Client: The target is the RNase H type-1 domain-containing protein from Megamimivirinae.

Target sequence: MILCFCDASFDPKSNIAVIAWKIGNNDIQYEIIHDTNNTRAEIIVLLKILSEINQNQQYIIYTDCASLLSRINSRDKIIQSNYKTRCGKNIKNADLYSQIFNKLQGGIQIKHIDGHLPTRDMNSNNITFSQVDKLARKKLRQYISINYQ

Starting binder sequence: MRELTAAEVRAELRRAARRFPGDAELQDSVRVVLEEMSEAEAERFVRKVNLYREIMEGSPPERYARQFASFVKWFVRNWRRRNQ

The predicted pose of the binder on its target:
Amino acid sequence: MILCFCDASFDPKSNIAVIAWKIGNNDIQYEIIHDTNNTRAEIIVLLKILSEINQNQQYIIYTDCASLLSRINSRDKIIQSNYKTRCGKNIKNADLYSQIFNKLQGGIQIKHIDGHLPTRDMNSNNITFSQVDKLARKKLRQYISINYQ
Amino acid sequence: MRELTAAEVRAELRRAARRFPGDAELQDSVRVVLEEMSEAEAERFVRKVNLYREIMEGSPPERYARQFASFVKWFVRNWRRRNQ
């Protein structure tokens, strides 16, 4: 069982995010995403993990993004409706959710993790998630401060 | 890590264009930086590239290449908005 963690930090003034993720014992990876929003960045970072893992192994991927989990739990219903709302318009981020659903296979579980626990209440998974979160925020602050000069 | 000179940044731009030949926006963006921007604008681009490299230190080469291409396109899109 390989544990993975993903998170995004988003700046609404610039529409820039930093995504960060950890696969097993690998170093935390990160990327800068331009012209995005918070929810879209959270979906992109999950896709990064899904694109990098070995489909023949067992994974648990932790995210604090409840809306992402809600969409994953509704996968069959979303596919049946062809990614449409009742009004006939695509759900937000349909292009990304279709990619997620194509990559989800039986060895992969997506689970919620609480990103707001005080340090004394954190288990090892919460500590690791906190490290991923802090790196995303640090890189975003660095990039935003430099980019406006 | 070592800062790139203006000549080295131009080489990186040409390498990015060769690496992603099917990316039409990247081809145009590279041409704009190399051929259309003023000297002052090109110097600003070089400084931004070096700041970008410092932030992305340690990235695997393939991820860096895609991220650099994305940064170049984003920079040129913003440059165009300012000059419209």
């Amino acid at each position: 069982m390989i544990l993975c963690f993903c998170d995004a930090s988003f700046d609404p003034k610039s529409n820039i995010a930093v995504i960060a993720w950890k696969i097993g014992n690998n170093d935390i990876q990160y990327e800068i995403i331009h012209d995005t929003n918070n929810t879209r960045a959270e979906i992109i970072v999950l896709l990064k993990i899904l694109s990098e893992i070995n489909q023949n192994q067992q994974y648990i991927i932790y995210t604090d993004c409840a809306s992402l989990l809600s969409r994953i739990n509704s996968r069959d219903k979303i596919i049946q409706s062809n990614y449409k709302t009742r009004c006939g318009k695509n759900i937000k981020n349909a292009d990304l959710y279709s990619q997620i659903f194509n990559k989800l296979q039986g060895g992969i579980q997506i689970k919620h993790i609480d990103g707001h626990l005080p340090t004394r209440d954190m288990n090892s998974n919460n500590i690791t998630f906190s490290q991923v979160d802090k790196l995303a925020r640090k890189k975003l602050r660095q990039y935003i401060s430099i980019n406006y000069q | 890590m070592r800062e790139l000179t203006a000549a080295e940044v131009r080489a990186e731009l040409r390498r990015a264009a060769r690496r992603f030949p099917g990316d039409a926006e990247l081809q145009d963006s590279v041409r704009v930086v190399l051929e259309e921007m003023s000297e002052a604008e090109a110097e600003r681009f070089v400084r931004k590239v070096n700041l970008y490299r410092e932030i992305m230190e340690g990235s695997p080469p393939e991820r860096y290449a895609r991220q650099f291409a994305s940064f170049v396109k984003w920079f040129v899109r913003n440059w165009r908005r300012r000059n419209q």

Consultant: All structures and binding outcomes here are computed predictions, not experimental measurements.

Client: The first round is p.Arg44His, in the binder's third helix, where Arg44 hydrogen-bonds to the backbone of target Gln149. What happens?

Consultant: Predicted binding is essentially unchanged, so the start remains the running best. Histidine only grazes Gln149, which suggests that the hydrogen bond contributes little.

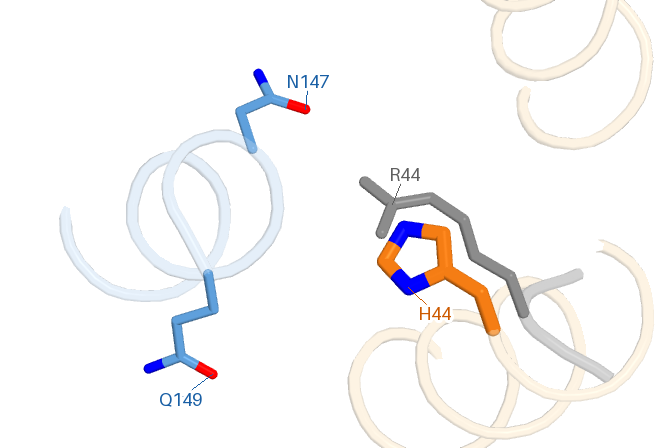
The p.Arg44His site, with the old side chain in gray, the new one in orange, and target Asn147 and Gln149 in blue. The close-ups each come from a single predicted structure, whose polar contacts are dashed; the text counts only contacts that most of the models share.

Client: In the same helix, Leu51 rests against target Ile146. How does p.Leu51Met fare?

Consultant: It ranks about level with the running best and is not kept. Methionine still meets Ile146 and also reaches target Gln149, apparently to little effect.

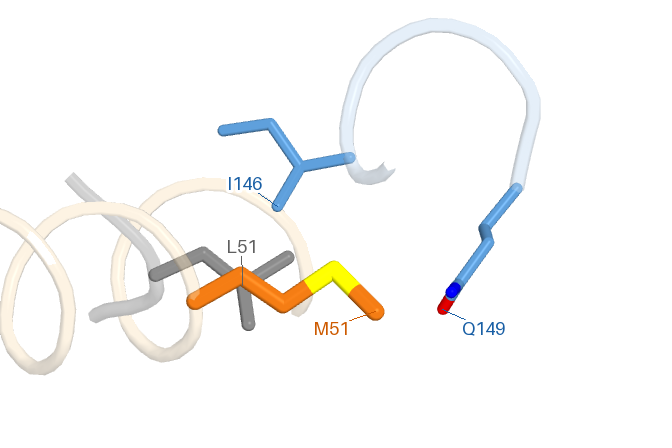
The p.Leu51Met substitution beside target Ile146 and Gln149.

Client: And p.Ile55Ala? Also in helix 3, Ile55 nestles against target Gln142, Tyr143 and Ile146, while its backbone hydrogen-bonds to target Tyr30 and Lys139.

Consultant: That variant is far less likely to bind, by the model, and is dropped. No reliable bound arrangement emerges. Alanine's lone methyl group is probably too small to cover this largely nonpolar patch.

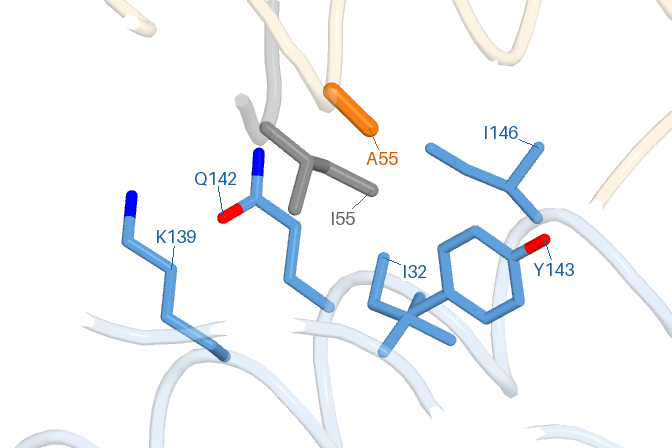
The p.Ile55Ala site with target Ile32, Lys139, Gln142, Tyr143 and Ile146.

Client: In binder helix 4, Arg63 lies against target Trp21, Gln29 and Glu31, hydrogen-bonds to Gln29, and forms salt bridges with target Glu31 and Glu52. What about p.Arg63Phe?

Consultant: Predicted binding is sharply reduced, so arginine stays. The model cannot place this variant with confidence. A bulky, uncharged ring plausibly sits poorly beside the acidic side chains.

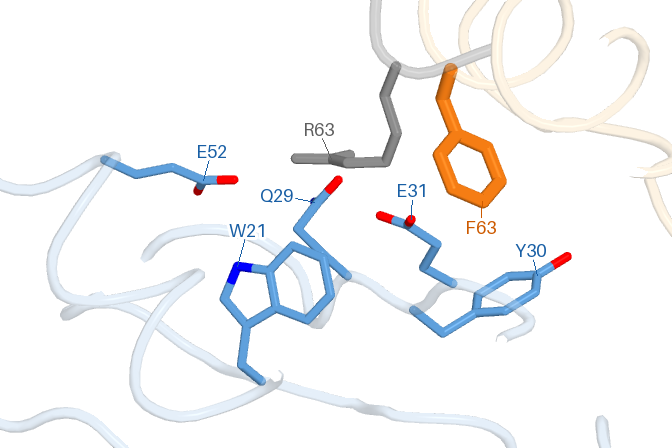
The p.Arg63Phe substitution among target Trp21, Gln29, Glu31 and Glu52.

Client: Farther along helix 4, Arg77 forms a salt bridge with target Asp35. What does p.Arg77Asn do?

Consultant: It scores about the same, and the running best stands. Asparagine finds no lasting contact, and binder Arg44 loses its hydrogen bond to target Gln149. The salt bridge appears dispensable.

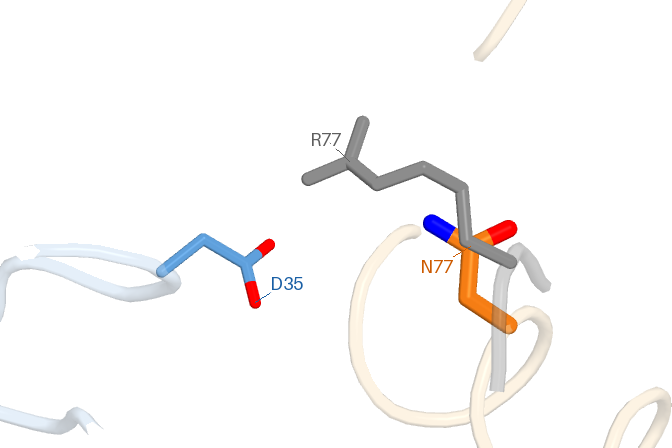
The p.Arg77Asn site with target Asp35.

Client: What of p.Arg63Met, replacing the binder arginine that pairs with target Glu31 and Glu52?

Consultant: It ranks far lower and is set aside. There is no trustworthy complex to inspect, but since flexible methionine fares like phenylalanine, the trouble may be a large nonpolar group in polar surroundings.

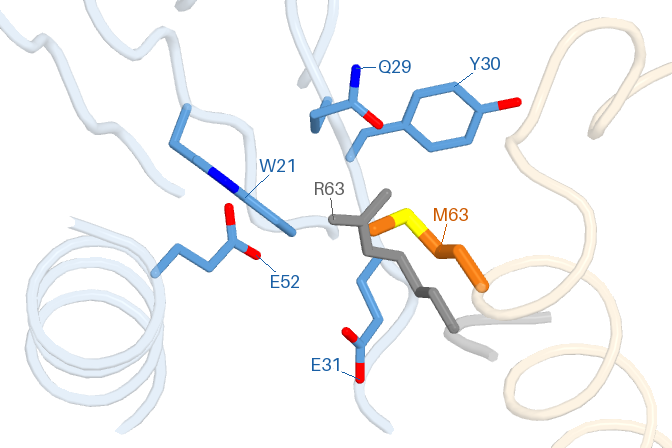
The p.Arg63Met substitution among target Trp21, Gln29, Glu31 and Glu52.

Client: Next is p.Leu51Arg, at the binder leucine that leans on target Ile146. How does it compare?

Consultant: Predicted binding is improved, and this becomes the running best. Arginine keeps the Ile146 contact and hydrogen-bonds to target Gln149. Its hydrocarbon stem likely stands in for leucine, while its tip supplies a bond that methionine's side chain cannot donate.

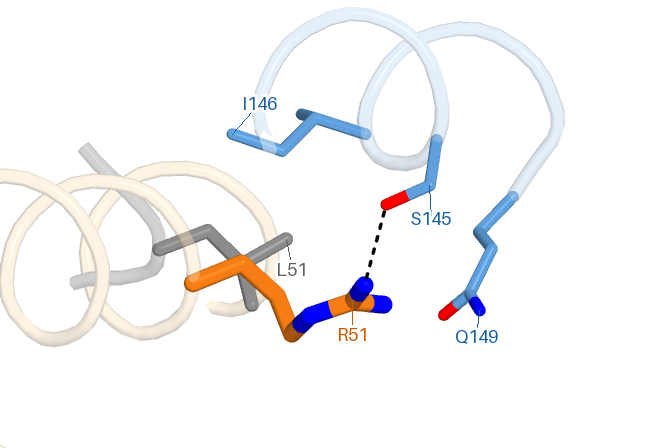
The p.Leu51Arg site with target Ser145, Ile146 and Gln149.

Client: With Arg51 in place, binder Arg44 only brushes target Asn147 and Gln149. What follows from p.Arg44Tyr?

Consultant: The variant is a poorer predicted binder, so Arg44 is retained. Tyrosine makes just a glancing contact with Gln149, much as histidine does, and the contacts do not explain the decline.

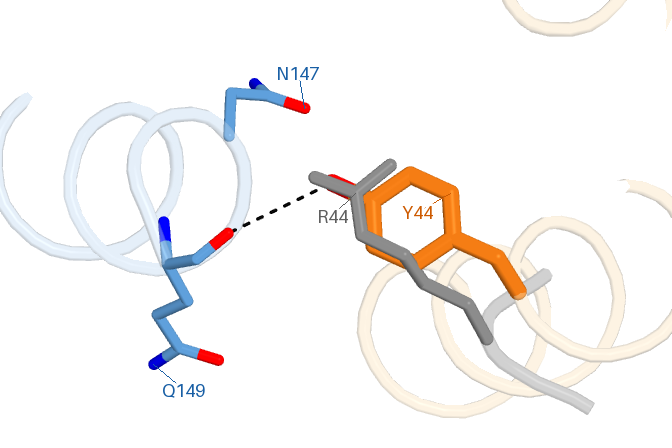
The p.Arg44Tyr substitution near target Asn147 and Gln149.

Client: How about p.Ile55Gln, where the binder's isoleucine sits against target Gln142, Tyr143 and Ile146?

Consultant: It scores far below the running best and is discarded. The model settles on no dependable placement. Glutamine has more bulk than alanine but ends in a polar amide, so the patch seems to need nonpolar character as well as size.

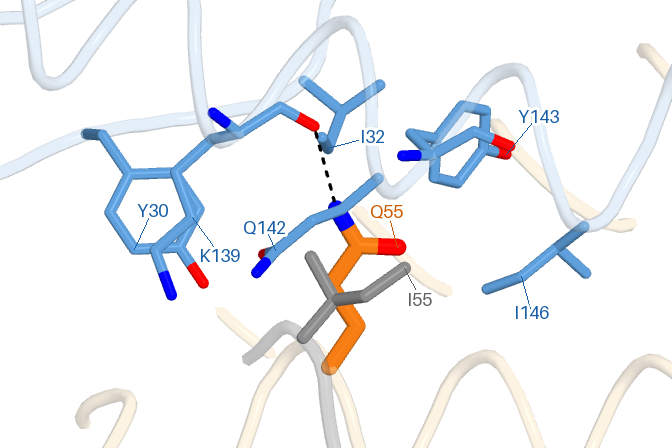
The p.Ile55Gln site with target Tyr30, Ile32, Lys139, Gln142, Tyr143 and Ile146.

Client: Phe75, in binder helix 4, has no consistent contact with the target. What happens with p.Phe75Val?

Consultant: Predicted binding is greatly improved, and Val75 joins Arg51 in the running best. Valine itself only skims target Asn147, but other contacts shift. Binder Lys48 gains a hydrogen bond to Asn147, binder Phe71 meets target Ile146, and binder Trp74 meets target Ile144.

Meanwhile, binder Arg63 stops packing against target Gln29, binder Arg66 loses a salt bridge to target Glu31, and binder Ser70 loses a hydrogen bond to target His34. The benefit is probably indirect: a smaller side chain may let the binder settle more snugly against the target helix that carries Ile144 and Ile146.

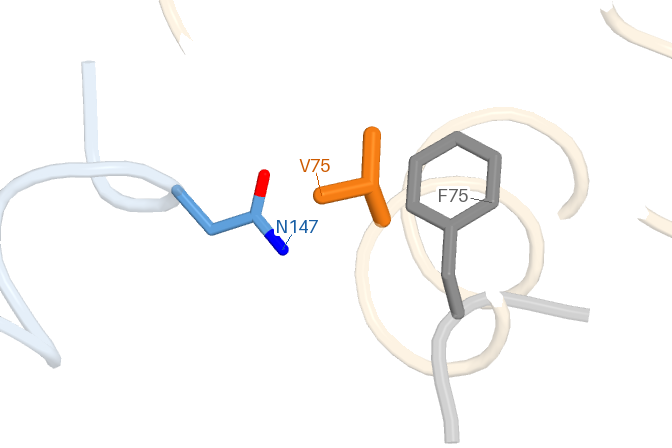
The p.Phe75Val substitution near target Asn147.

Client: Binder Tyr52, in helix 3, lies against target Tyr143. How does p.Tyr52Phe do?

Consultant: It ranks higher and is carried forward as the running best. Phenylalanine preserves the contact with Tyr143, and binder Ile55 regains its own packing against that ring. Removing the hydroxyl may let this nonpolar cluster fit together better.

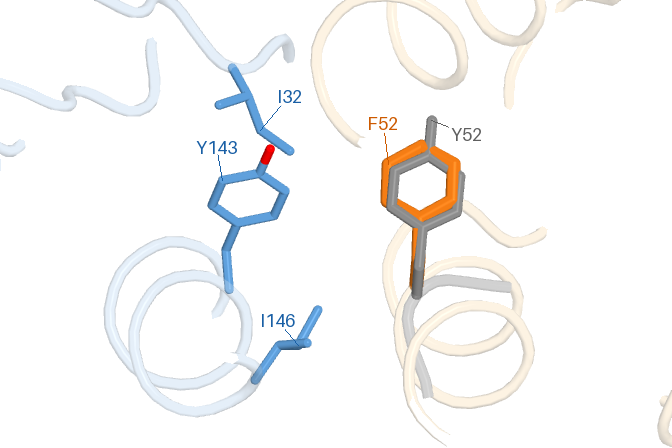
The p.Tyr52Phe site with target Ile32, Tyr143 and Ile146.

Client: Binder Arg63 now touches target Trp21, hydrogen-bonds to target Gln29, and packs and pairs with target Glu31. What does p.Arg63Thr give?

Consultant: Predicted binding is about the same, and Arg63 stays. Threonine keeps only the packing against Glu31. Elsewhere, binder Trp74 reaches target Ile146, and binder Asn78 and Arg82 gain hydrogen bonds to target Asn147 as binder Lys48 loses its own.

A positive charge is therefore not essential in this design. A small polar residue may be acceptable where large nonpolar ones are not, or the substitutions adopted since the phenylalanine and methionine rounds may make the position more forgiving.

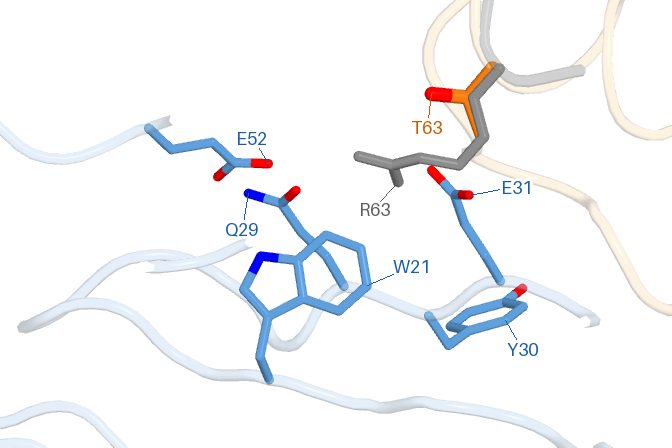
The p.Arg63Thr substitution among target Trp21, Gln29, Glu31 and Glu52.

Client: And p.Phe71Met? This ring in binder helix 4 contacts target Tyr143 and Ile146.

Consultant: The ranking hardly moves, so Phe71 remains. Methionine holds Tyr143 but not Ile146, and binder Ile55 loses its Tyr143 contact. Binder Lys48 trades its hydrogen bond to target Asn147 for bonds to the target backbone at Ile146 and Gln149, and also rests against Gln149. These gains and losses may cancel.

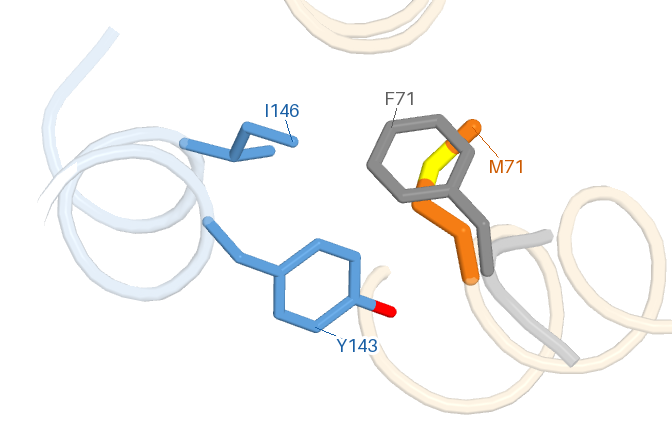
The p.Phe71Met site with target Tyr143 and Ile146.

Client: What about p.Ile55Leu? Binder Ile55 contacts target Gln142, Tyr143 and Ile146, with its backbone bonded to target Tyr30 and Lys139.

Consultant: By the model, it is about as likely to bind, and the running best keeps isoleucine. Leucine lies against Lys139, Gln142 and Tyr143 and retains the backbone bond to Tyr30, though not the Lys139 bond or the Ile146 contact. Set beside alanine and glutamine, this suggests that nonpolar bulk matters more than exact branching.

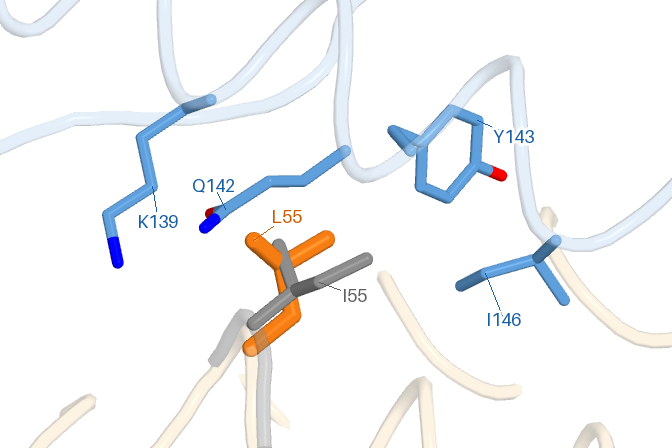
The p.Ile55Leu substitution beside target Lys139, Gln142, Tyr143 and Ile146.

Client: Arg66, in binder helix 4, sits near the target's Lys48, another positive charge. What is the outcome of p.Arg66Asn?

Consultant: It scores level with the running best and is not adopted. Asparagine removes the like-charge pairing and makes no stable target contact, so any repulsion there is probably mild.

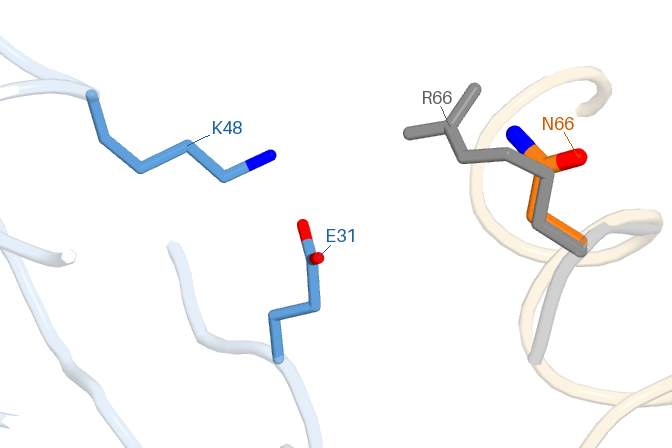
The p.Arg66Asn site with target Glu31 and Lys48.

Client: In a binder loop, Glu57 hydrogen-bonds through its backbone to target Tyr30. How does p.Glu57Leu fare?

Consultant: Predicted binding holds steady, and Glu57 stays. Leucine has only a faint contact with Tyr30, without the hydrogen bond, which suggests that this bond is not critical.

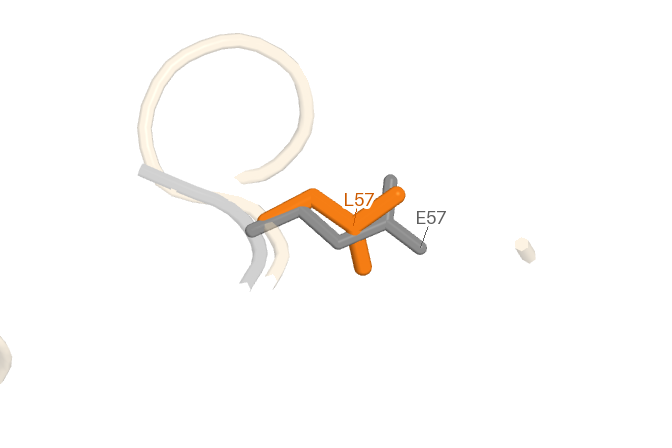
A close-up of p.Glu57Leu in the binder.

Client: And p.Glu57Ile, at that same glutamate with its backbone bond to target Tyr30?

Consultant: It ranks about the same, leaving the running best as it is. Isoleucine keeps the backbone bond, while binder Met56 loses contact with target Ile32. Both replacements suggest that the glutamate's charge matters little.

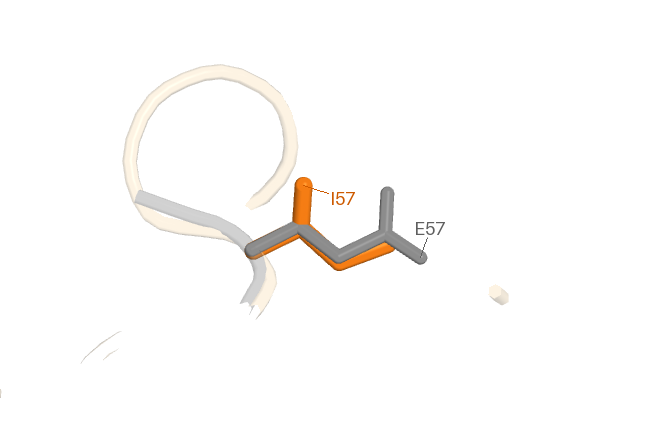
A close-up of p.Glu57Ile in the binder.

Client: Which design is best overall?

Consultant: The one carrying p.Leu51Arg/p.Tyr52Phe/p.Phe75Val, a far better predicted binder than the start.

Its sequence: MRELTAAEVRAELRRAARRFPGDAELQDSVRVVLEEMSEAEAERFVRKVNRFREIMEGSPPERYARQFASFVKWVVRNWRRRNQ

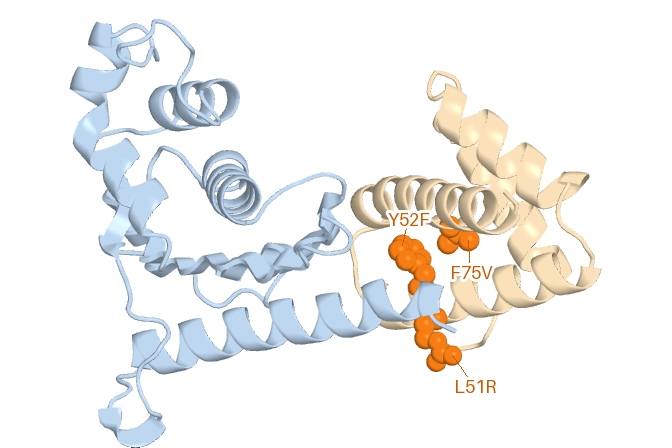
The whole final complex, with the target in pale blue, the binder in pale orange, and the side chains changed by p.Leu51Arg/p.Tyr52Phe/p.Phe75Val as orange spheres.

Client: So what does this target want from a binder?

Consultant: The predictions favor nonpolar cover for the target helix around Tyr143 and Ile146. On the binder, that means isoleucine or leucine at 55, phenylalanine over tyrosine at 52, and phenylalanine or methionine at 71. Arginine is preferred at 51, where it combines packing with a hydrogen bond to target Gln149, and valine is strongly preferred to phenylalanine at 75, despite scarcely meeting the target.

The confidently modelled interface also spans the target's strands. Binder Met56 lies against target Tyr30 and Ile32, binder Gln67 bonds to the backbone of Ile32, and binder Trp74 bridges target Ile16 and His34 to the helix, though no round tests alternatives at these positions. Facing target Glu31, binder position 63 suits arginine or, at least in the final design, threonine.

Binder positions 57, 66 and 77 tolerate the replacements tried. The predictions argue against a tiny or polar side chain at 55, a large nonpolar one at 63 and, less strongly, tyrosine at 44.